The target was a bacterial MIP18 family-like domain-containing protein, and the sequence used may represent a single domain of it. Its binding site was a largely helical surface in the C-terminal half, where hydrophobic side chains lay beside polar ones.

Target sequence: MNEKLIGAVLEKLREVMDPETGVDVVRMRLIENLVCDEDGDISYTFRPSSPLCPIAVPLAMEIIQAVSDVPGVNRQHMQVVDYVQADQLNALLKTILQS

Starting binder, a 123-residue nanobody (VHH): QVQLQESGGGLVQAGGSLRLSCTTSGRGVSFYSASWFRQAPGEEREFVGAINSRRGSEDYADSVKGRFTISRDNAKNTFYLQMNSLKTEDTAVYYCAALVYTFLGLRAFDLYWGQGTQVTVSS

Backbone model:
Amino acid sequence: MNEKLIGAVLEKLREVMDPETGVDVVRMRLIENLVCDEDGDISYTFRPSSPLCPIAVPLAMEIIQAVSDVPGVNRQHMQVVDYVQADQLNALLKTILQS
Amino acid sequence: QVQLQESGGGLVQAGGSLRLSCTTSGRGVSFYSASWFRQAPGEEREFVGAINSRRGSEDYADSVKGRFTISRDNAKNTFYLQMNSLKTEDTAVYYCAALVYTFLGLRAFDLYWGQGTQVTVSS
């Protein structure tokens, strides 16, 4: 529905690089199910490249910062999947991302 | 190297109280967000509560609201879980998990767990 904002978010996320590959998180397909409502509330899935990815947490934080920098983004929700510590990370992100 | 250490677990009668501590060690570290989880035998790990260190915003599981309180002492790099009006169903291993900010590495944030502390509530 808010396709312009989705496009801006994806453009910003192309600036976020996986330091192990040197490829941006969009090309690596680490961002899935990106949706945005009319109020600018963004939801998406973060899937690290492996369940044991040693940089998953710092990369997640870089993604969150990049999304928050896009004008028009109000709230964001990241759901981490296929990561050995997904439950713990999601719980902590909830305290960071709630307004 | 950053380490989390829980302490304060033990045996307590129903209706009693305990205070758990979670302390981080290491130079140039601060808690950014901290949480408590618990796991009873044969069950999956369950969220108990969390606190954001900067804003003091708190979140609790419904099963512990009004009975458990998280607090912090930033000078000691310590978070606490005050558990009051304990019930037998509160029996579990309690884990501290934290998102920690450092100035020393290429990455500023990472997630750390403690090793857990046993809480046993007898009837």

All structures and binding effects described here were computed, and none was measured. Residues are numbered sequentially along each chain, not by an antibody scheme.

In the starting model, binder Y32 (CDR1) and L99 (CDR3) lay against target M61 and I96. Further along CDR3, R107 met target P58, F109 met M61, and L111 met V57, Q85 and L92. From the framework, F37 and W113 rested on target Q88, and F47 on A91. Binder S33 hydrogen-bonded to target T95, and binder D59 formed a salt bridge with K94. Each design was compared with its parent, the best design up to that point.

S35N was predicted to weaken binding to the target. Binder S35, in CDR1, had only grazed target L92, and the variant could not be placed reliably on the target. The larger amide may have been hard to accommodate beside a leucine. The starting design remained the parent.

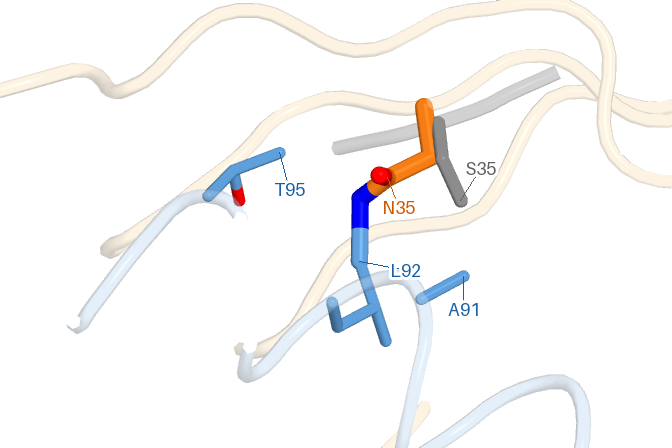
S35N near target A91, L92 and T95, with the old side chain gray, the new one orange and target residues blue, as in all close-ups. Dashes in these pictures mark polar contacts in a single prediction; the text counts only contacts that most of the models share.

S33A+N52D made predicted binding stronger. In CDR1, alanine gave up the serine's hydrogen bond to target T95 but stayed against I96, suggesting that the bond was dispensable. In CDR2, D52 skimmed target T95 and I96 just as N52 had. The gain could not be assigned to either mutation, and both were carried forward.

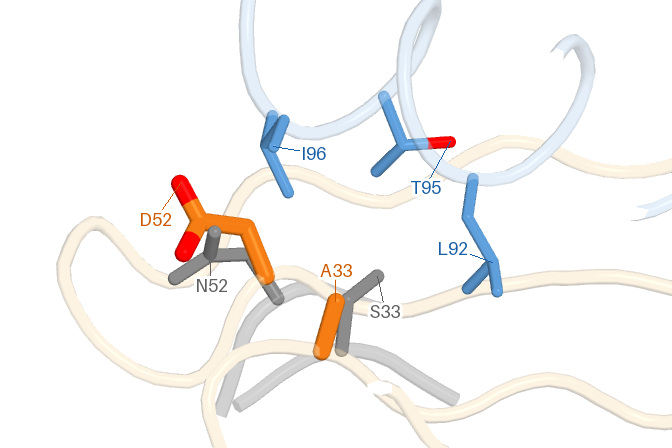
S33A+N52D with target L92, T95 and I96.

Under A50L+L99Y, modelled binding to the target was far worse. In the parent, A50 (CDR2) had rested on target T95 and L99 (CDR3) on M61, whereas the variant yielded no dependable complex. Both mutations enlarged side chains that already touched the target, so crowding at either position was plausible. The pair was discarded.

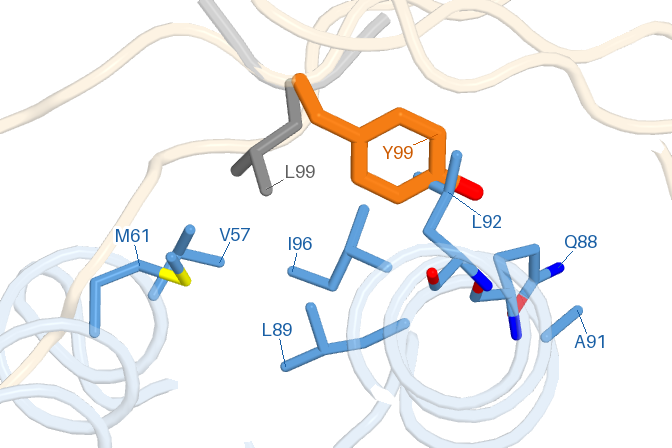
L99Y overlaid on the parent's pose, with target residues including V57, M61, L92 and I96.

A33T+L111Q appeared highly detrimental to predicted binding. Binder A33 had contacted target I96, and L111 had contacted Q85, but the variant's placement was too uncertain to assign new contacts. Threonine added a branch and a hydroxyl, while glutamine put an amide near target V57 and L92. Either could have disturbed nonpolar packing, and neither was kept.

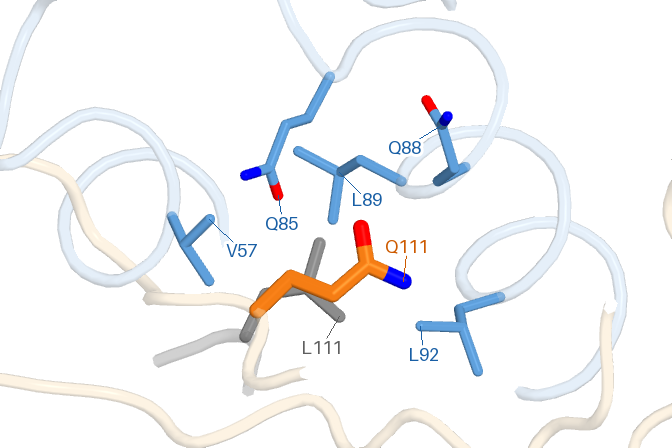
L111Q overlaid on the parent's pose, with target V57, Q85, Q88, L89 and L92.

D59Y+D110L was predicted to weaken binding greatly. Binder D59 (CDR2) had paired with target K94, whereas D110 (CDR3) had only brushed V57 and P58. No trustworthy arrangement emerged for the variant. Losing the salt bridge was one possible cause, though it could not be separated from the change at position 110. Both aspartates were retained.

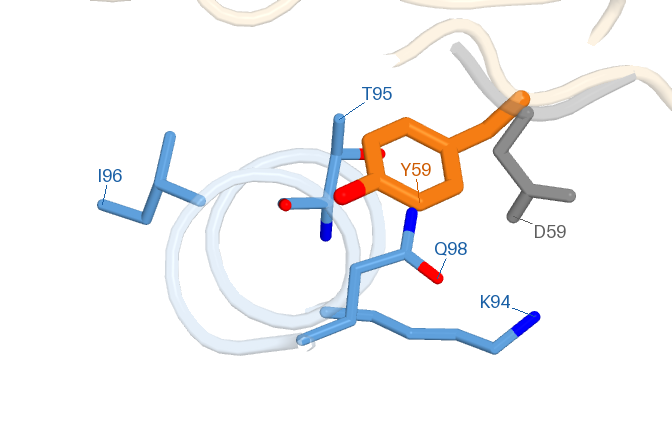
D59Y overlaid on the parent's pose, with target K94, T95, I96 and Q98.

F109I made computed binding much stronger. The CDR3 phenylalanine had lain against target M61 alone, while isoleucine engaged V57, P58 and M61, although binder L99 lost its contact with M61 in this model. A compact, branched side chain probably fitted this nonpolar patch more closely than a flat ring. This design became the parent.

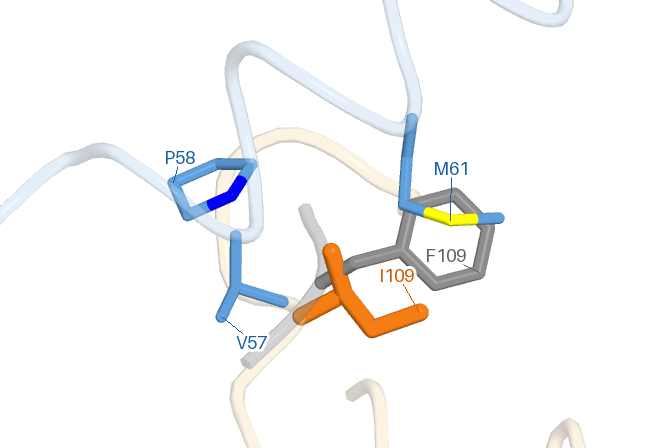
F109I with target V57, P58 and M61.

Under R55K, predicted binding was essentially unaffected. Binder R55, in CDR2, had leaned on the target's terminal S99 and hydrogen-bonded to its backbone. Lysine only grazed I96 and S99, while a backbone hydrogen bond appeared between binder E58 and target Q98. These changes may have offset each other, or contacts at the chain end may have mattered little. The parent was kept.

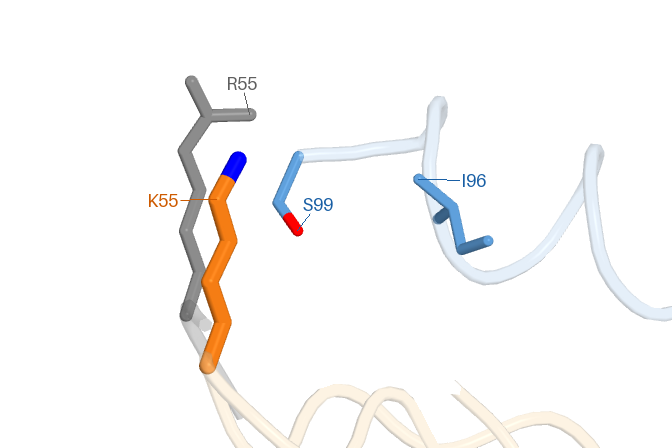
R55K with target I96 and S99.

L111S appeared highly detrimental to modelled binding. The CDR3 leucine had packed against target Q85, whereas serine hydrogen-bonded to Q85 and touched V57. The new bond apparently could not make up for the loss of hydrophobic bulk near target V57, L89 and L92, and leucine was retained.

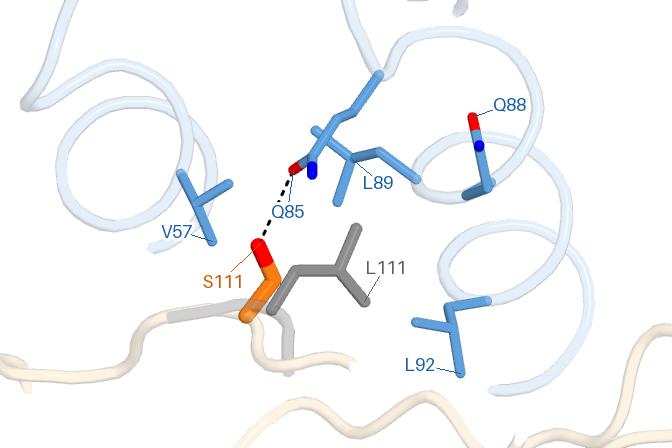
L111S with target V57, Q85, Q88, L89 and L92.

I51H left predicted binding to the target about unchanged. Both residues at this CDR2 position made only marginal contact with target T95. Tolerance of such different chemistry suggested that the side chain contributed little to the interface. The mutation was not adopted.

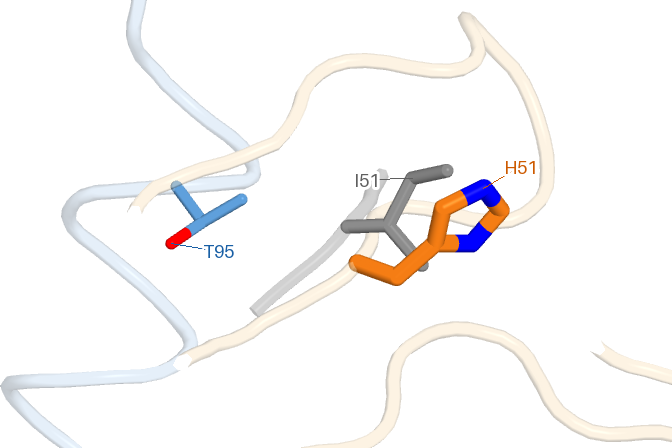
I51H with target T95.

I109W made expected binding weaker. Where isoleucine had reached target V57, P58 and M61, tryptophan contacted only M61, as the original phenylalanine had. Both aromatic residues thus fared worse than isoleucine, suggesting that shape mattered more here than hydrophobic surface area. Binder I109 was kept.

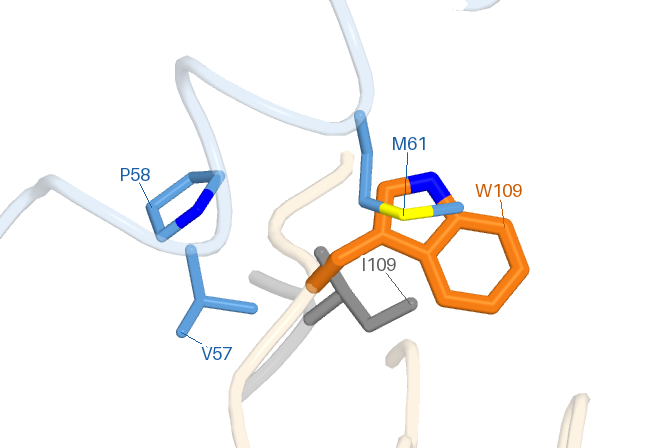
I109W with target V57, P58 and M61.

Under R107W, computed binding to the target was worse. In this parent the CDR3 arginine only skimmed target P58, and tryptophan made similarly faint contact with P58 and E62. The indole may have added bulk without finding a surface to bury itself against, though such light contacts explained little. The design was set aside.

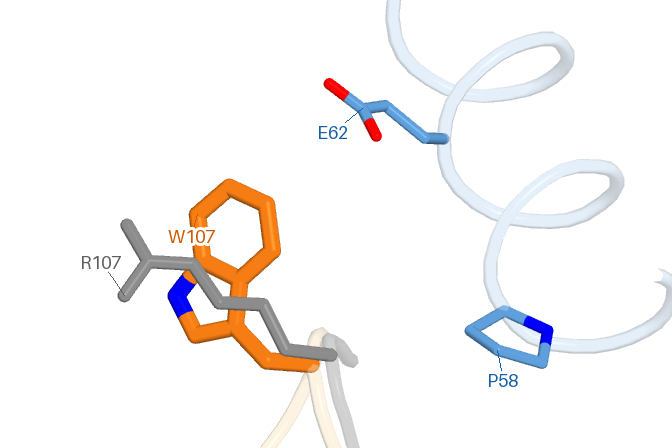
R107W with target P58 and E62.

D110N appeared inconsequential for predicted binding. The binder's aspartate had brushed target V57, and asparagine brushed P54 and V57. Because the mutation removed the charge while preserving size and polarity, the charge itself seemed unimportant at this position. The parent stayed as it was.

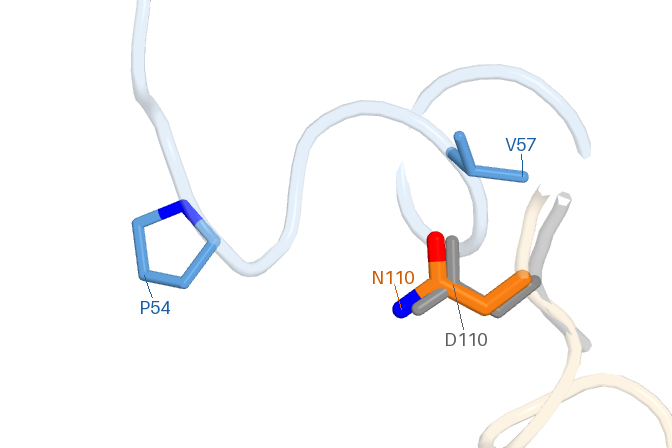
D110N with target P54 and V57.

A33H was predicted to weaken binding to the target. Histidine kept alanine's contact with target I96 and added packing and a hydrogen bond to T95. Binder F47 also gained contact with T95, and L99 with M61 and I96. However, binder Y32, S35 and F37 lost their contacts with target I96, L92 and Q88, respectively. The larger residue seemed to shift the interface at a net cost, and alanine was retained.

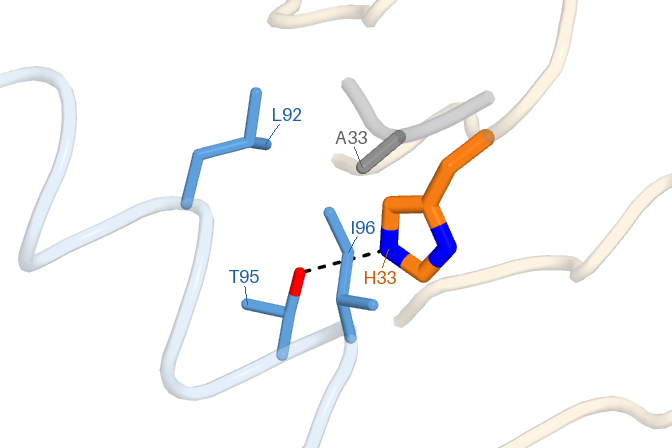
A33H with target L92, T95 and I96.

E58Y+L106Y made modelled binding weaker. Binder E58 (CDR2) had lacked a stable contact, and its replacement just reached target Q98. In CDR3, L106 had grazed target P58, while Y106 made no persistent contact. These small changes did not explain the decline or identify the mutation responsible, and both were dropped.

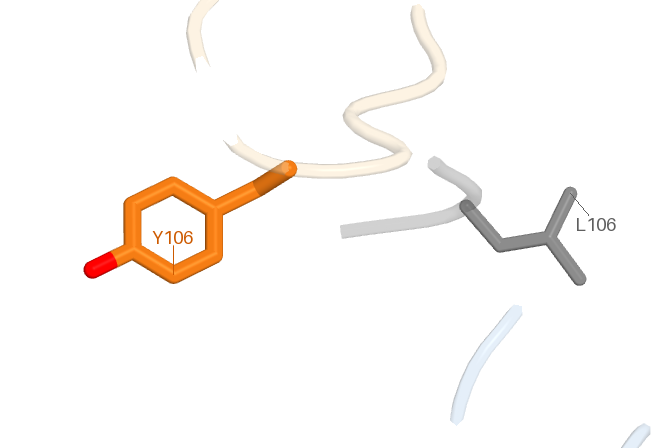
L106Y with the parent overlaid on the new pose and no target residue close enough to draw.

Under R107D, predicted binding to the target was better. Arginine had lightly touched target P58, and aspartate made no stable contact, so direct interactions did not account for the gain. Since tryptophan had also removed the positive charge but fared worse, a short or acidic side chain may have suited this part of CDR3. This design became the parent.

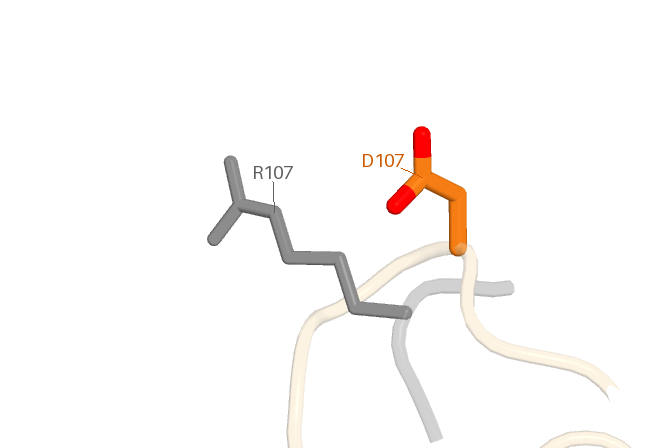
R107D with the parent overlaid on the new pose and no target residue close enough to draw.

D110Y appeared detrimental to computed binding. Binder D110 now lay against target P58, as did the tyrosine that replaced it. Elsewhere, binder L111 gained contact with target Q85, but W113 lost its hydrogen bond to Q85 and D59 its contact with T95. As asparagine had been tolerated, the ring's bulk was a likelier cause than the lost charge. Aspartate was kept.

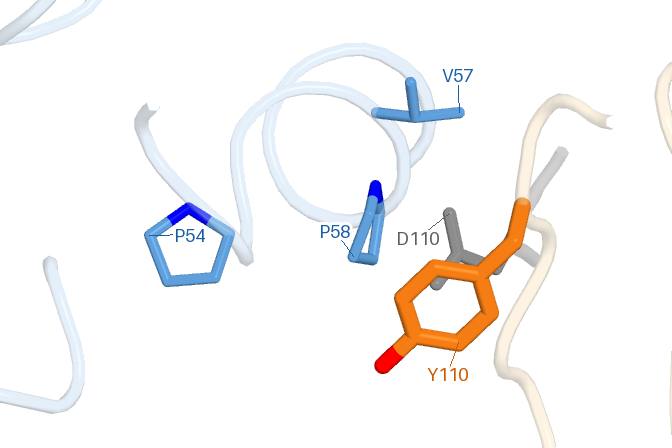
D110Y with target P54, V57 and P58.

R54M+L111I was predicted to weaken binding sharply. In CDR2, methionine lost the arginine's faint contact with target I96. In CDR3, isoleucine touched target Q85 and L89 as well as V57, the leucine's partner in this parent. Binder D52 and I109 gained contacts with target T95 and P58, respectively, while D59 and D110 lost theirs with the same residues and S35 left L92. Isoleucine's branching near the backbone may have displaced its neighbors, but R54M could also have contributed. Neither was kept.

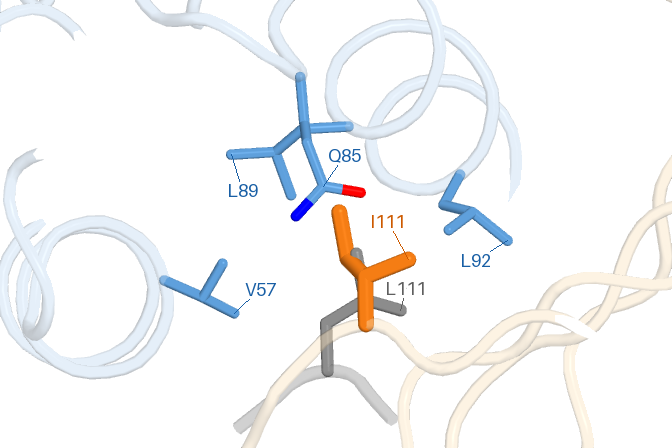
L111I with target V57, Q85, L89 and L92.

A50Q+L99M made predicted binding much weaker. Binder A50 had sat against target T95, and L99 against M61 and L92, but the variant had no reliable binding geometry. As with A50L+L99Y, position 50 may have lacked room, or position 99 may have depended on leucine's shape. The parent was retained.

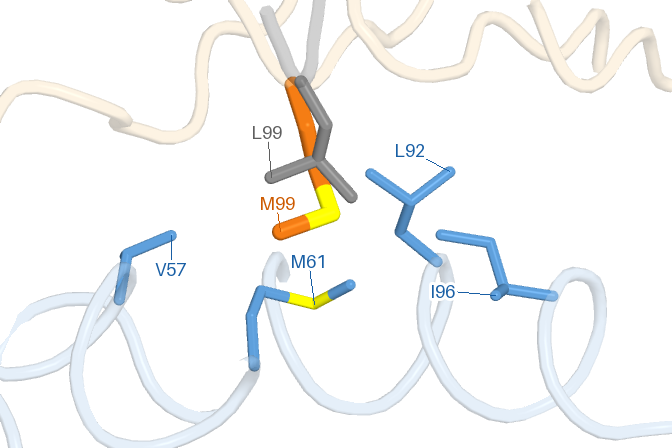
L99M with target V57, M61, L92 and I96.

Under S57H, modelled binding was about the same. The CDR2 serine had skimmed target T95 and Q98, and histidine settled against Q98. Closer contact with a polar residue near the end of the target chain apparently added little, and the mutation was not carried forward.

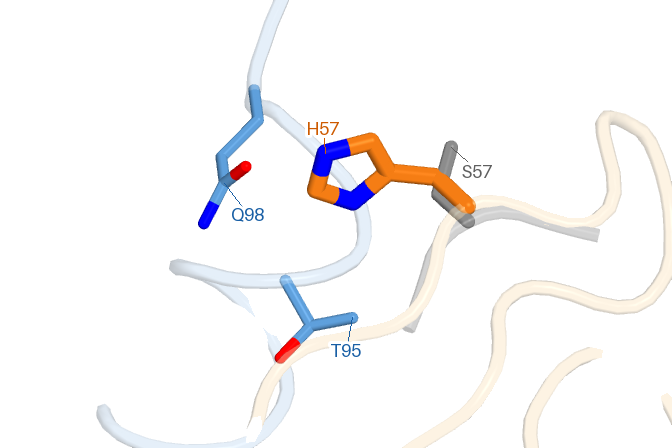
S57H with target T95 and Q98.

The best design overall was S33A+N52D+R107D+F109I. It was predicted to bind far better than the starting nanobody, although confidence in its modelled interface was only moderate.

Final sequence: QVQLQESGGGLVQAGGSLRLSCTTSGRGVSFYAASWFRQAPGEEREFVGAIDSRRGSEDYADSVKGRFTISRDNAKNTFYLQMNSLKTEDTAVYYCAALVYTFLGLDAIDLYWGQGTQVTVSS

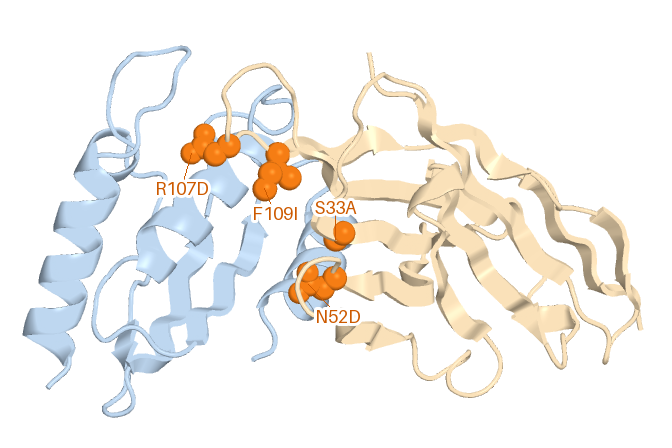
The final complex, with the target pale blue, the binder pale orange and the side chains of S33A+N52D+R107D+F109I as orange spheres.

Taken together, the predictions favored aliphatic CDR3 side chains against the target's hydrophobic helical surface. In the final model, binder L99 lay on target M61 and L92, I109 on M61, and L111 on V57. Single mutations supported isoleucine over aromatic residues at position 109 and leucine over serine at 111, whereas L99 was changed only alongside A50. Around these positions, binder Y32 covered target M61 and I96, F37 and W113 met Q88, F47 met A91, and W113 hydrogen-bonded to Q85. These aromatic residues were never varied, nor was binder E44, whose negative charge lay close to that of target D87.

Facing target L92, T95 and I96, the predictions favored small residues: alanine at binder position 33, serine at 35 and, less certainly, alanine at 50. They also favored aspartate at 107 and aspartate or asparagine at 110, while support for D52 and D59 came only from paired mutations. The substitutions tried at 51, 55 and 57 made little difference. The changes to avoid were aromatic bulk at 107, 109 or 110, larger side chains at 33 or 35, and loss of the leucine at 111, even where the replacement offered a new hydrogen bond.